# Fitting a minibinder to a sugar transporter's IIA subunit

A histidine sits on a strand of this target, flanked by a methionine-bearing loop and a helix that mixes greasy and charged side chains. The protein is the IIA subunit of a PTS sugar transporter from Spirochaetales, or possibly one domain of it.

Target sequence: MLLHEVYRPEFIKVGLEADDKDEAFEEMIDLFCQATRCNARDEILAAVQDREAKMSTGIKKGIAIPHGKTNAVDNVYGILGISKKGVDYDALDGEPVYLLFMMLAPAKDTEKHLRLLKRLAELLDNPQFYTDMLAQNDAQSAYGVIKKYEDILITLD

The starting design was a helical minibinder of 77 residues: NKNEEKKEILELIIEIGKEVKKEAKKEADDDDDEEIAEIMFFLLIRYILNNEPLKKETKREIIKIFFDLFFEYIKKN

This is the structural model for those sequences.
Amino acid sequence: MLLHEVYRPEFIKVGLEADDKDEAFEEMIDLFCQATRCNARDEILAAVQDREAKMSTGIKKGIAIPHGKTNAVDNVYGILGISKKGVDYDALDGEPVYLLFMMLAPAKDTEKHLRLLKRLAELLDNPQFYTDMLAQNDAQSAYGVIKKYEDILITLD
Amino acid sequence: NKNEEKKEILELIIEIGKEVKKEAKKEADDDDDEEIAEIMFFLLIRYILNNEPLKKETKREIIKIFFDLFFEYIKKN
Repeated sequence: MLLHEVYRPEFIKVGLEADDKDEAFEEMIDLFCQATRCNARDEILAAVQDREAKMSTGIKKGIAIPHGKTNAVDNVYGILGISKKGVDYDALDGEPVYLLFMMLAPAKDTEKHLRLLKRLAELLDNPQFYTDMLAQNDAQSAYGVIKKYEDILITLD
Repeated sequence: NKNEEKKEILELIIEIGKEVKKEAKKEADDDDDEEIAEIMFFLLIRYILNNEPLKKETKREIIKIFFDLFFEYIKKN
């Protein structure tokens, strides 16, 4: 399972309006629920908030990977948010988050979730990926950057 | 030389593993080994991504080794 198969253009929002992490979760999950016609918005939101409350998912300067384990979804989904102004995330370094890679997974799919996290970490270790992602102005171009960098990683496998 | 590099990687893996296990046990349910493993893997990734002295190739190797270990552990349990 590849990142560009999970972070589809319809689940990408460039220009998040949210000012803090709870607003960002709501905005991103609302996008997902609108795109999928999911009726379990509050259950999904609670799962992401419950995981975040245990330990912040700020993973690197400017980047977070909020995630929730919930059977409200039947497979692994990715939701990408890009904030031009920054989200107050209470991250480790006290700096805003600009790039949010949200993951939703049912309890049965822990293996898929971990494989995607590993792949995402490999992309995030490349500072050019971060720079290129922040330069994008729409969902389709952001998707293209994910695919470009993932295709490069696959050739290194 | 390769033997020194492998020894250094192993020592780093052991040190990181001890720290991430300690931190993960603070946050996870004691009876939920899967949750503990998931949090440990997240903490490992965060540590590696923020370790500027490590070379990019070494970071990828450590991440791969830890993923293989965690995945085998989860499959067994």

All structures here came from modelling, and the effects on binding were predicted from those models rather than measured.

The binder's second helix lay across the target's Met55, Ile59 and Leu117, near that histidine, His67. Its third helix followed the target helix running from Thr110 to Asp125. A script chose the swaps, all in the binder, and applied them to the best design so far, the baseline.

## Around the target's Asp125 and Ala121

The Lys56Asp variant seemed, in the prediction, to bind less strongly than the baseline. On the binder's third helix, Lys56 had only grazed the target's Asp125 and Asn126. Aspartate put a negative charge beside Asp125, and repulsion probably explained the loss.

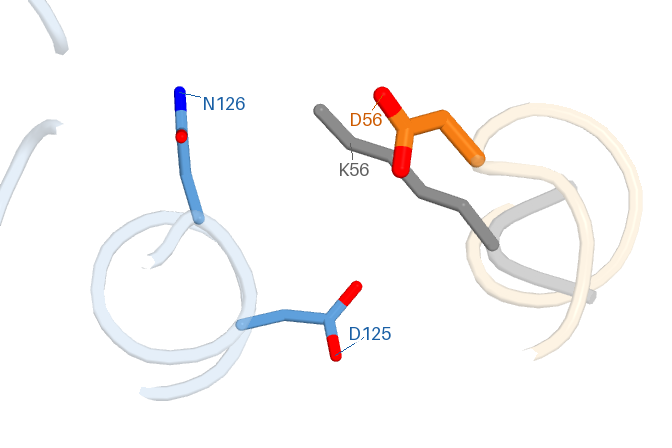
Lys56Asp beside the target's Asp125 and Asn126, with the old side chain in gray, the new one in orange and target residues in blue. In every panel, a dashed line is a polar contact in that particular model; the description keeps to bonds found in a majority of the models.

Introducing Ile45Leu/Lys56Arg/Arg60Met gave tighter predicted binding, and this became the baseline. On the second helix, Leu45 kept isoleucine's contact with the target's Ala121 and traded Ile59 for Leu117. Arg56 formed a salt bridge with Asp125 and a hydrogen bond to the backbone of Glu122. Nearby, Met60 rested against those same target residues, where Arg60 had made only glancing contact. The binder's Phe42 also reached His67, while its Leu49 lost Leu124. The swaps came together, so none could take the credit alone.

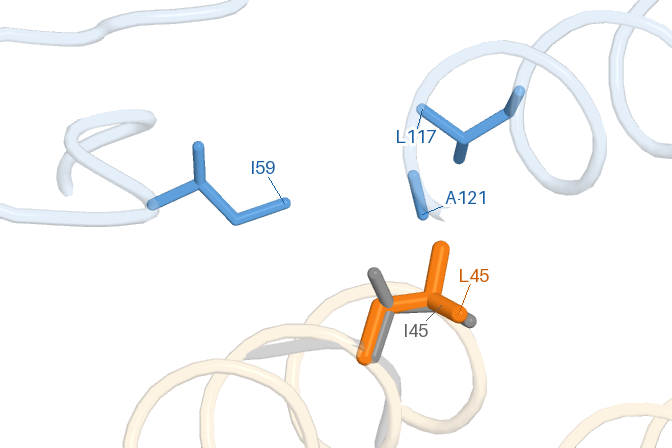
Ile45Leu with the target's Ile59, Leu117 and Ala121.

Leu45Arg was predicted to leave the binder far less able to bind. Leucine had nestled against the target's Leu117 and Ala121, whereas the arginine variant could not be placed with confidence. A long, charged side chain was presumably a poor match for that nonpolar patch.

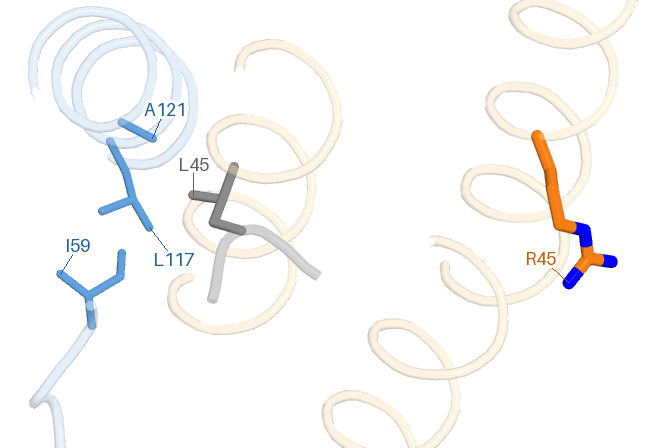
Leu45Arg, laid onto the earlier design's pose, with the target's Ile59, Leu117 and Ala121.

## The edge near the target's Thr110 and Arg115

Phe71Lys likely made a tighter binder, according to the modelling, and was carried forward. Late in the third helix, phenylalanine had leaned on the target's Glu111 and Arg115. Lysine kept the Glu111 contact but brought its positive charge close to Arg115. A polar side chain may have suited this charged edge, though the contacts did not clearly explain the gain.

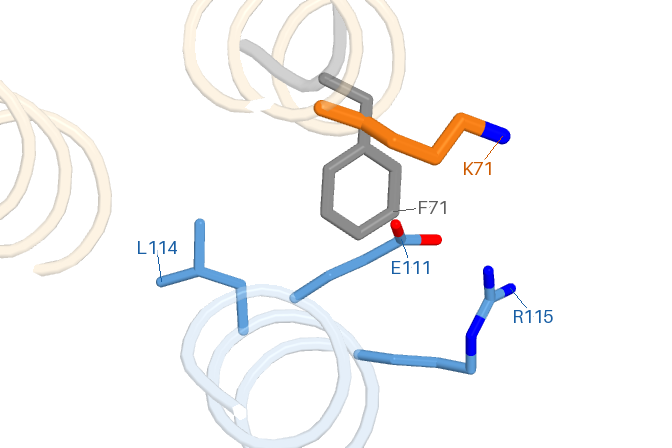
Phe71Lys with the target's Glu111, Leu114 and Arg115.

With Glu34Asp included, the binder was expected to track the baseline closely, so Glu34 stayed. At the start of the second helix, both acids touched the target's Thr110 and hydrogen-bonded to it. The shorter aspartate gave up a salt bridge to Lys69, which apparently mattered little.

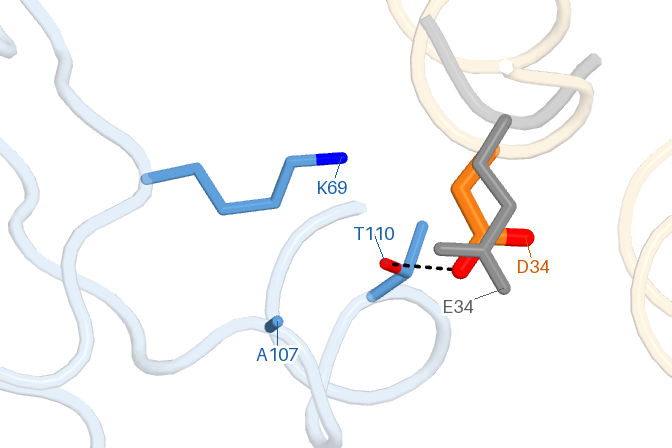
Glu34Asp with the target's Lys69, Ala107 and Thr110.

## Across the target's loop and helix

The Glu27Pro/Asn50Phe/Phe67Leu variant appeared to bind far less strongly than the baseline in the model, which found no reliable arrangement for it. Before the swaps, the binder's Glu27 had touched the target's Lys54, Asn50 had hydrogen-bonded to the backbone of Ile59, and Phe67 had covered Leu114, Arg115 and Lys118. Proline could have disturbed the first helix, and phenylalanine could not supply asparagine's hydrogen bond, but this variant did not separate the causes.

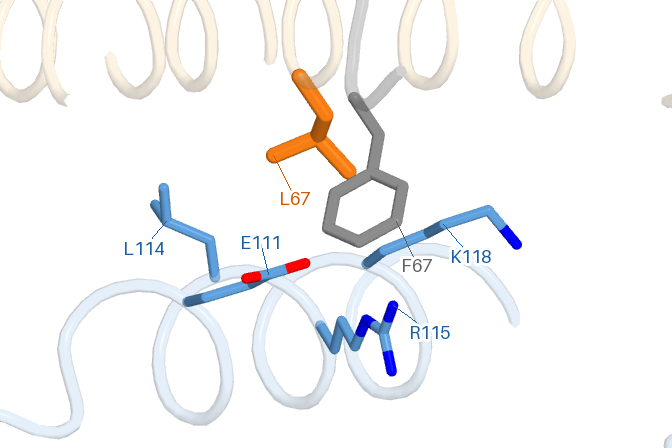
Phe67Leu with the target's Glu111, Leu114, Arg115 and Lys118.

Introducing Phe42Tyr led to looser computed binding. From the middle of the second helix, Phe42 had touched the target's Thr57, Gly58, Ile59, Ile65 and His67. Tyrosine added Met55 and Leu117 and hydrogen-bonded to the backbones of Thr57 and Ile65. It lost Gly58 and His67, however, and the binder's Glu38 stopped packing against His67 too. Accommodating the hydroxyl may have shifted the ring at a cost the new bonds did not repay.

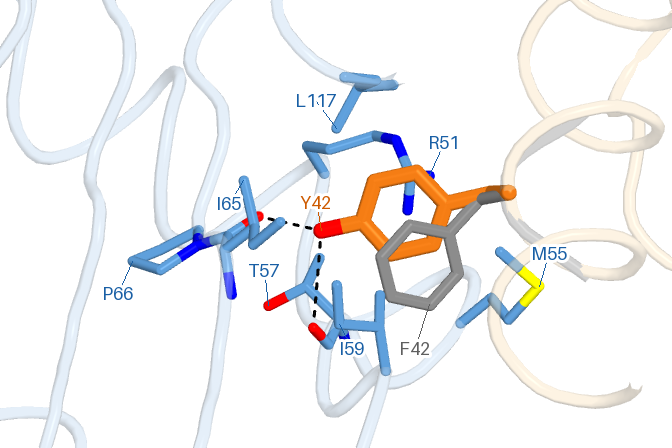
Phe42Tyr among the target's Met55, Thr57, Ile59, Ile65 and Leu117.

Ile63Pro was expected to leave the binder much less able to bind. Proline still touched the target's Lys118, as isoleucine had, but it lacks the backbone hydrogen that a helix relies on and probably strained the third helix. Contacts shifted well away from the swap: the binder's Glu38 lost Arg51 and His67 and paired with Lys69 instead.

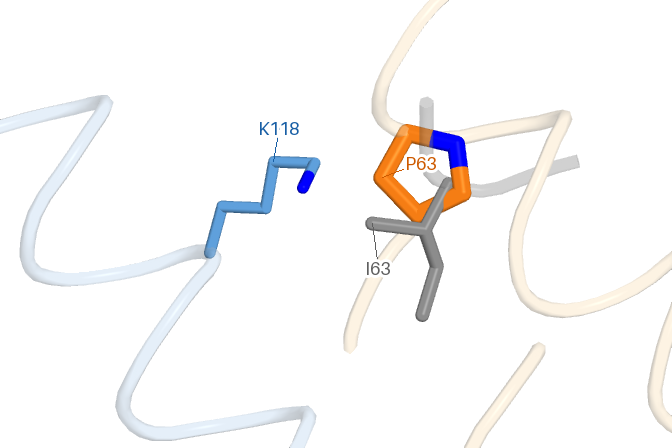
Ile63Pro beside the target's Lys118.

Leu45Phe likely made a looser binder, going by the prediction. The ring kept leucine's contacts with the target's Leu117 and Ala121 and added Lys118. Elsewhere, the binder's Leu49 regained Leu124, but Phe42 lost His67 and Ile74 lost Leu114. The extra bulk may have nudged neighbouring side chains out of place.

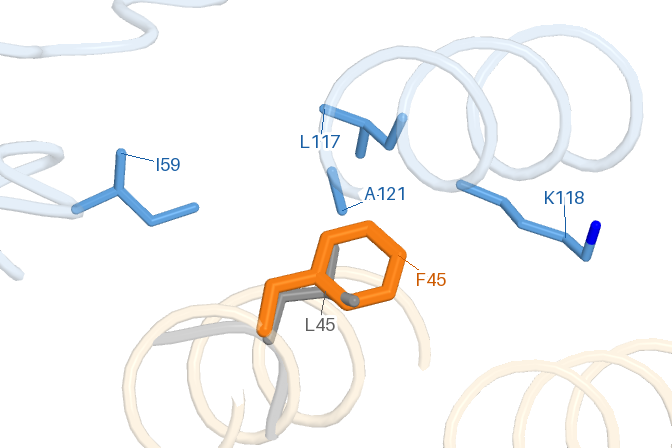
Leu45Phe with the target's Ile59, Leu117, Lys118 and Ala121.

## The target's Lys54, Met55 and Leu114

With Glu27Leu included, the binder was predicted to outbind the baseline, and the swap was kept. On the first helix, glutamate had rested against the target's Lys54, while leucine settled on Met55. The binder's Ile39 and Leu43 already touched that methionine, so the leucine plausibly extended a hydrophobic cluster around it.

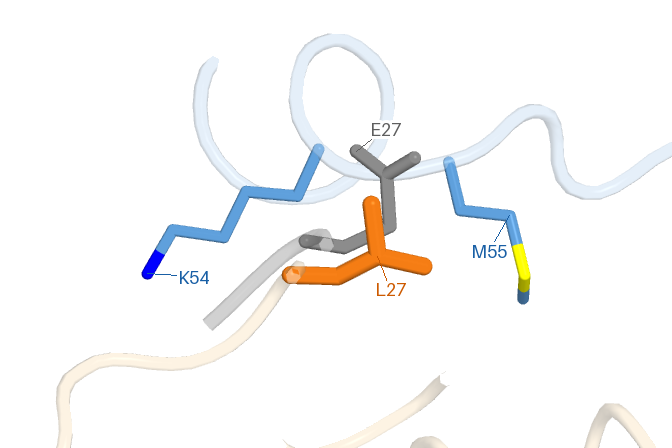
Glu27Leu beside the target's Lys54 and Met55.

Phe67Leu on its own seemed, in the model, to bind about as strongly as the baseline, and was not adopted. Leucine covered the target's Leu114, Arg115 and Lys118 just as the ring had, and the binder's Lys71 moved away from Arg115 to form a salt bridge with Glu111. This suggested that the earlier Glu27Pro/Asn50Phe/Phe67Leu result owed more to one or both of the other swaps.

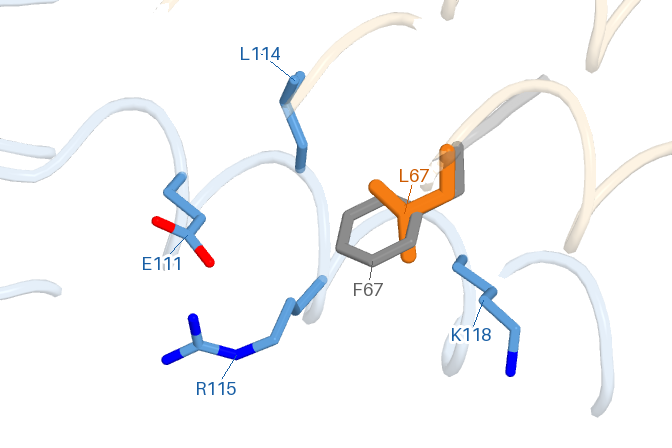
Phe67Leu with the target's Glu111, Leu114, Arg115 and Lys118.

Introducing Glu35Gln left predicted binding steady, and the baseline unchanged. Early in the second helix, glutamine still lay against the target's Lys54 but could not form glutamate's salt bridge. Charge pairs at the edge of an interface compete with water, which may be why this one seemed dispensable.

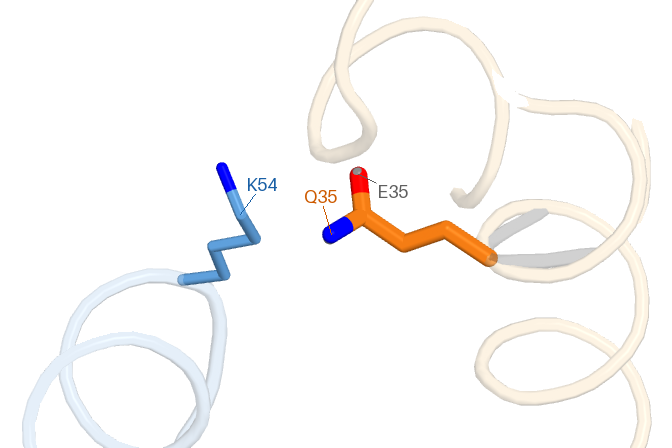
Glu35Gln beside the target's Lys54.

## Under the binder's second helix

Leu45Gly was predicted to leave the binder less able to bind. Without a side chain, the position lost the target's Leu117 and Ala121 and only brushed Ile59. The binder's Asp32, Ile39 and Phe42 also lost their respective contacts with Lys69, Met55 and Ile65. Glycine probably left a gap, and may have made the helix more flexible.

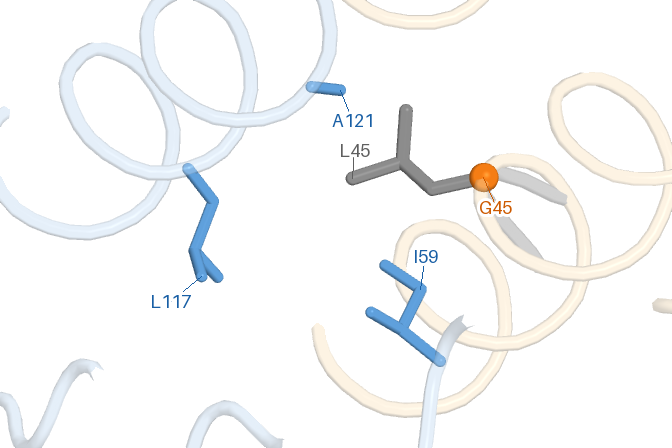
Leu45Gly with the target's Ile59, Leu117 and Ala121.

Phe42Leu/Arg46Ile/Leu49Lys likely made a far looser binder, with no dependable complex emerging from the prediction. All three original side chains had pressed on the target's Ile59, with Arg46 also reaching Leu92 and Leu49 reaching Ala121 and Asp125. Shrinking the ring, shortening the arginine and charging the leucine may together have dismantled this patch, though their separate effects were unknown.

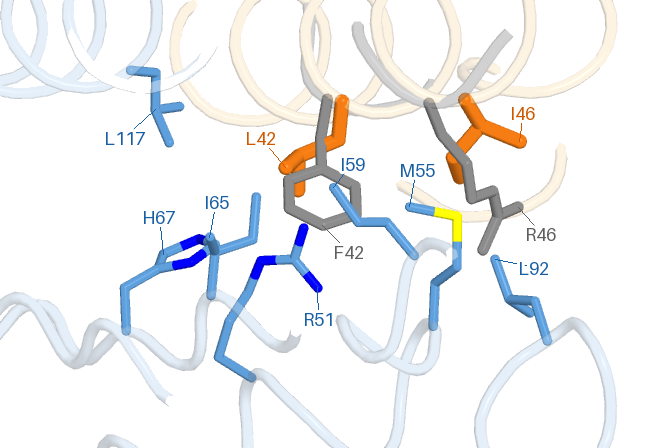
Phe42Leu and Arg46Ile with the target's Met55, Ile59, Ile65, His67 and Leu92.

With Asp32Lys/Phe42Met/Lys59Glu included, the binder was expected to fall far short of the baseline. In the binder's loop, Asp32 had formed a salt bridge with the target's Lys69, and lysine found no stable partner. On the third helix, Glu59 replaced a salt bridge to Asp125 with a like charge. Met42 kept the ring's contacts, although the binder's Ile39, Leu45 and Leu49 each lost some packing. The charge reversals were plausible culprits, but methionine could not be cleared.

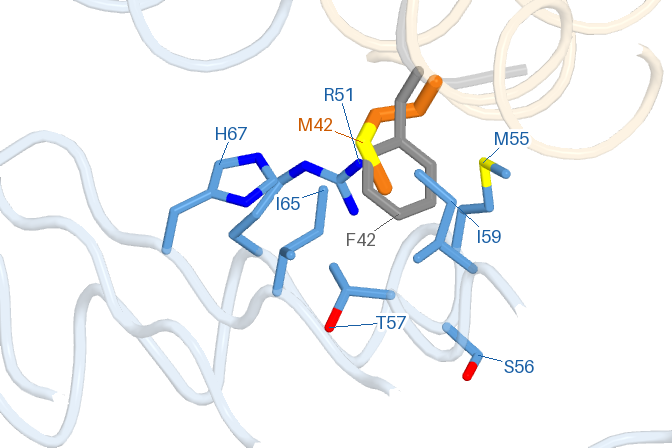
Phe42Met among the target's Met55, Thr57, Ile59, Ile65 and His67.

The Leu43Pro variant appeared, by computation, to bind less strongly than the baseline. Proline still touched the target's Met55, but probably distorted the middle of the second helix. The binder's Glu34 lost its bridge to Lys69, Glu35 its packing on Lys54 and Ile39 its contact with Met55. New contacts, including a hydrogen bond from Arg46 to the backbone of the target's Ser56, did not compensate.

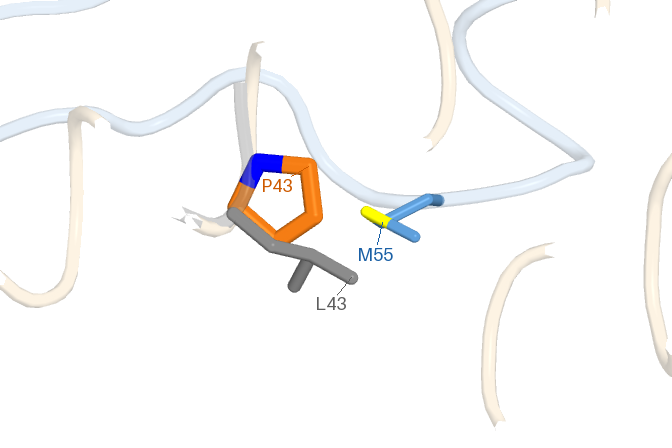
Leu43Pro beside the target's Met55.

## The complete interface

The best design carried Glu27Leu/Ile45Leu/Lys56Arg/Arg60Met/Phe71Lys. It was predicted to bind far better than the starting design, and its interface was modelled with confidence.

Final sequence: NKNEEKKEILELIIEIGKEVKKEAKKLADDDDDEEIAEIMFFLLLRYILNNEPLKRETKMEIIKIFFDLFKEYIKKN

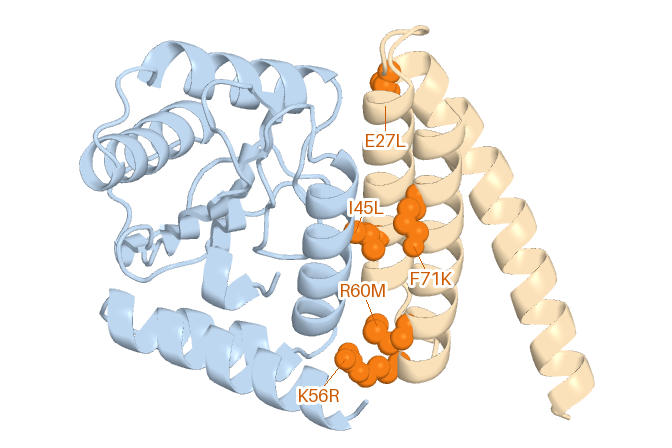
The whole final complex, with the target in pale blue, the binder in pale orange and the side chains that differ from the start as orange spheres.

## What this target wants

The predictions favored a hydrophobic core on the binder's second helix. At position 42, phenylalanine fitted among the target's Met55, Ile59, Ile65 and His67 better than tyrosine did. Position 45 called for a medium aliphatic side chain against Leu117 and Ala121, with leucine beating arginine, phenylalanine and glycine. The binder's Phe41, Arg46 and Leu49 flanked this core, though none was tested alone. The target's Met55 was best served by nonpolar neighbours, with leucine at position 27 joining Ile39 and Leu43.

Near the target's Asp125, the models favored positive charge at binder position 56, and probably at 59. Lysine was preferred to phenylalanine at 71, while position 67 accepted either phenylalanine or leucine. The salt bridges from Glu34 and Glu35 could each be given up with little predicted effect.

The things to avoid, by these predictions, were acids facing the target's Asp125, charge, excess bulk or a gap at position 45, and proline within the binder's helices.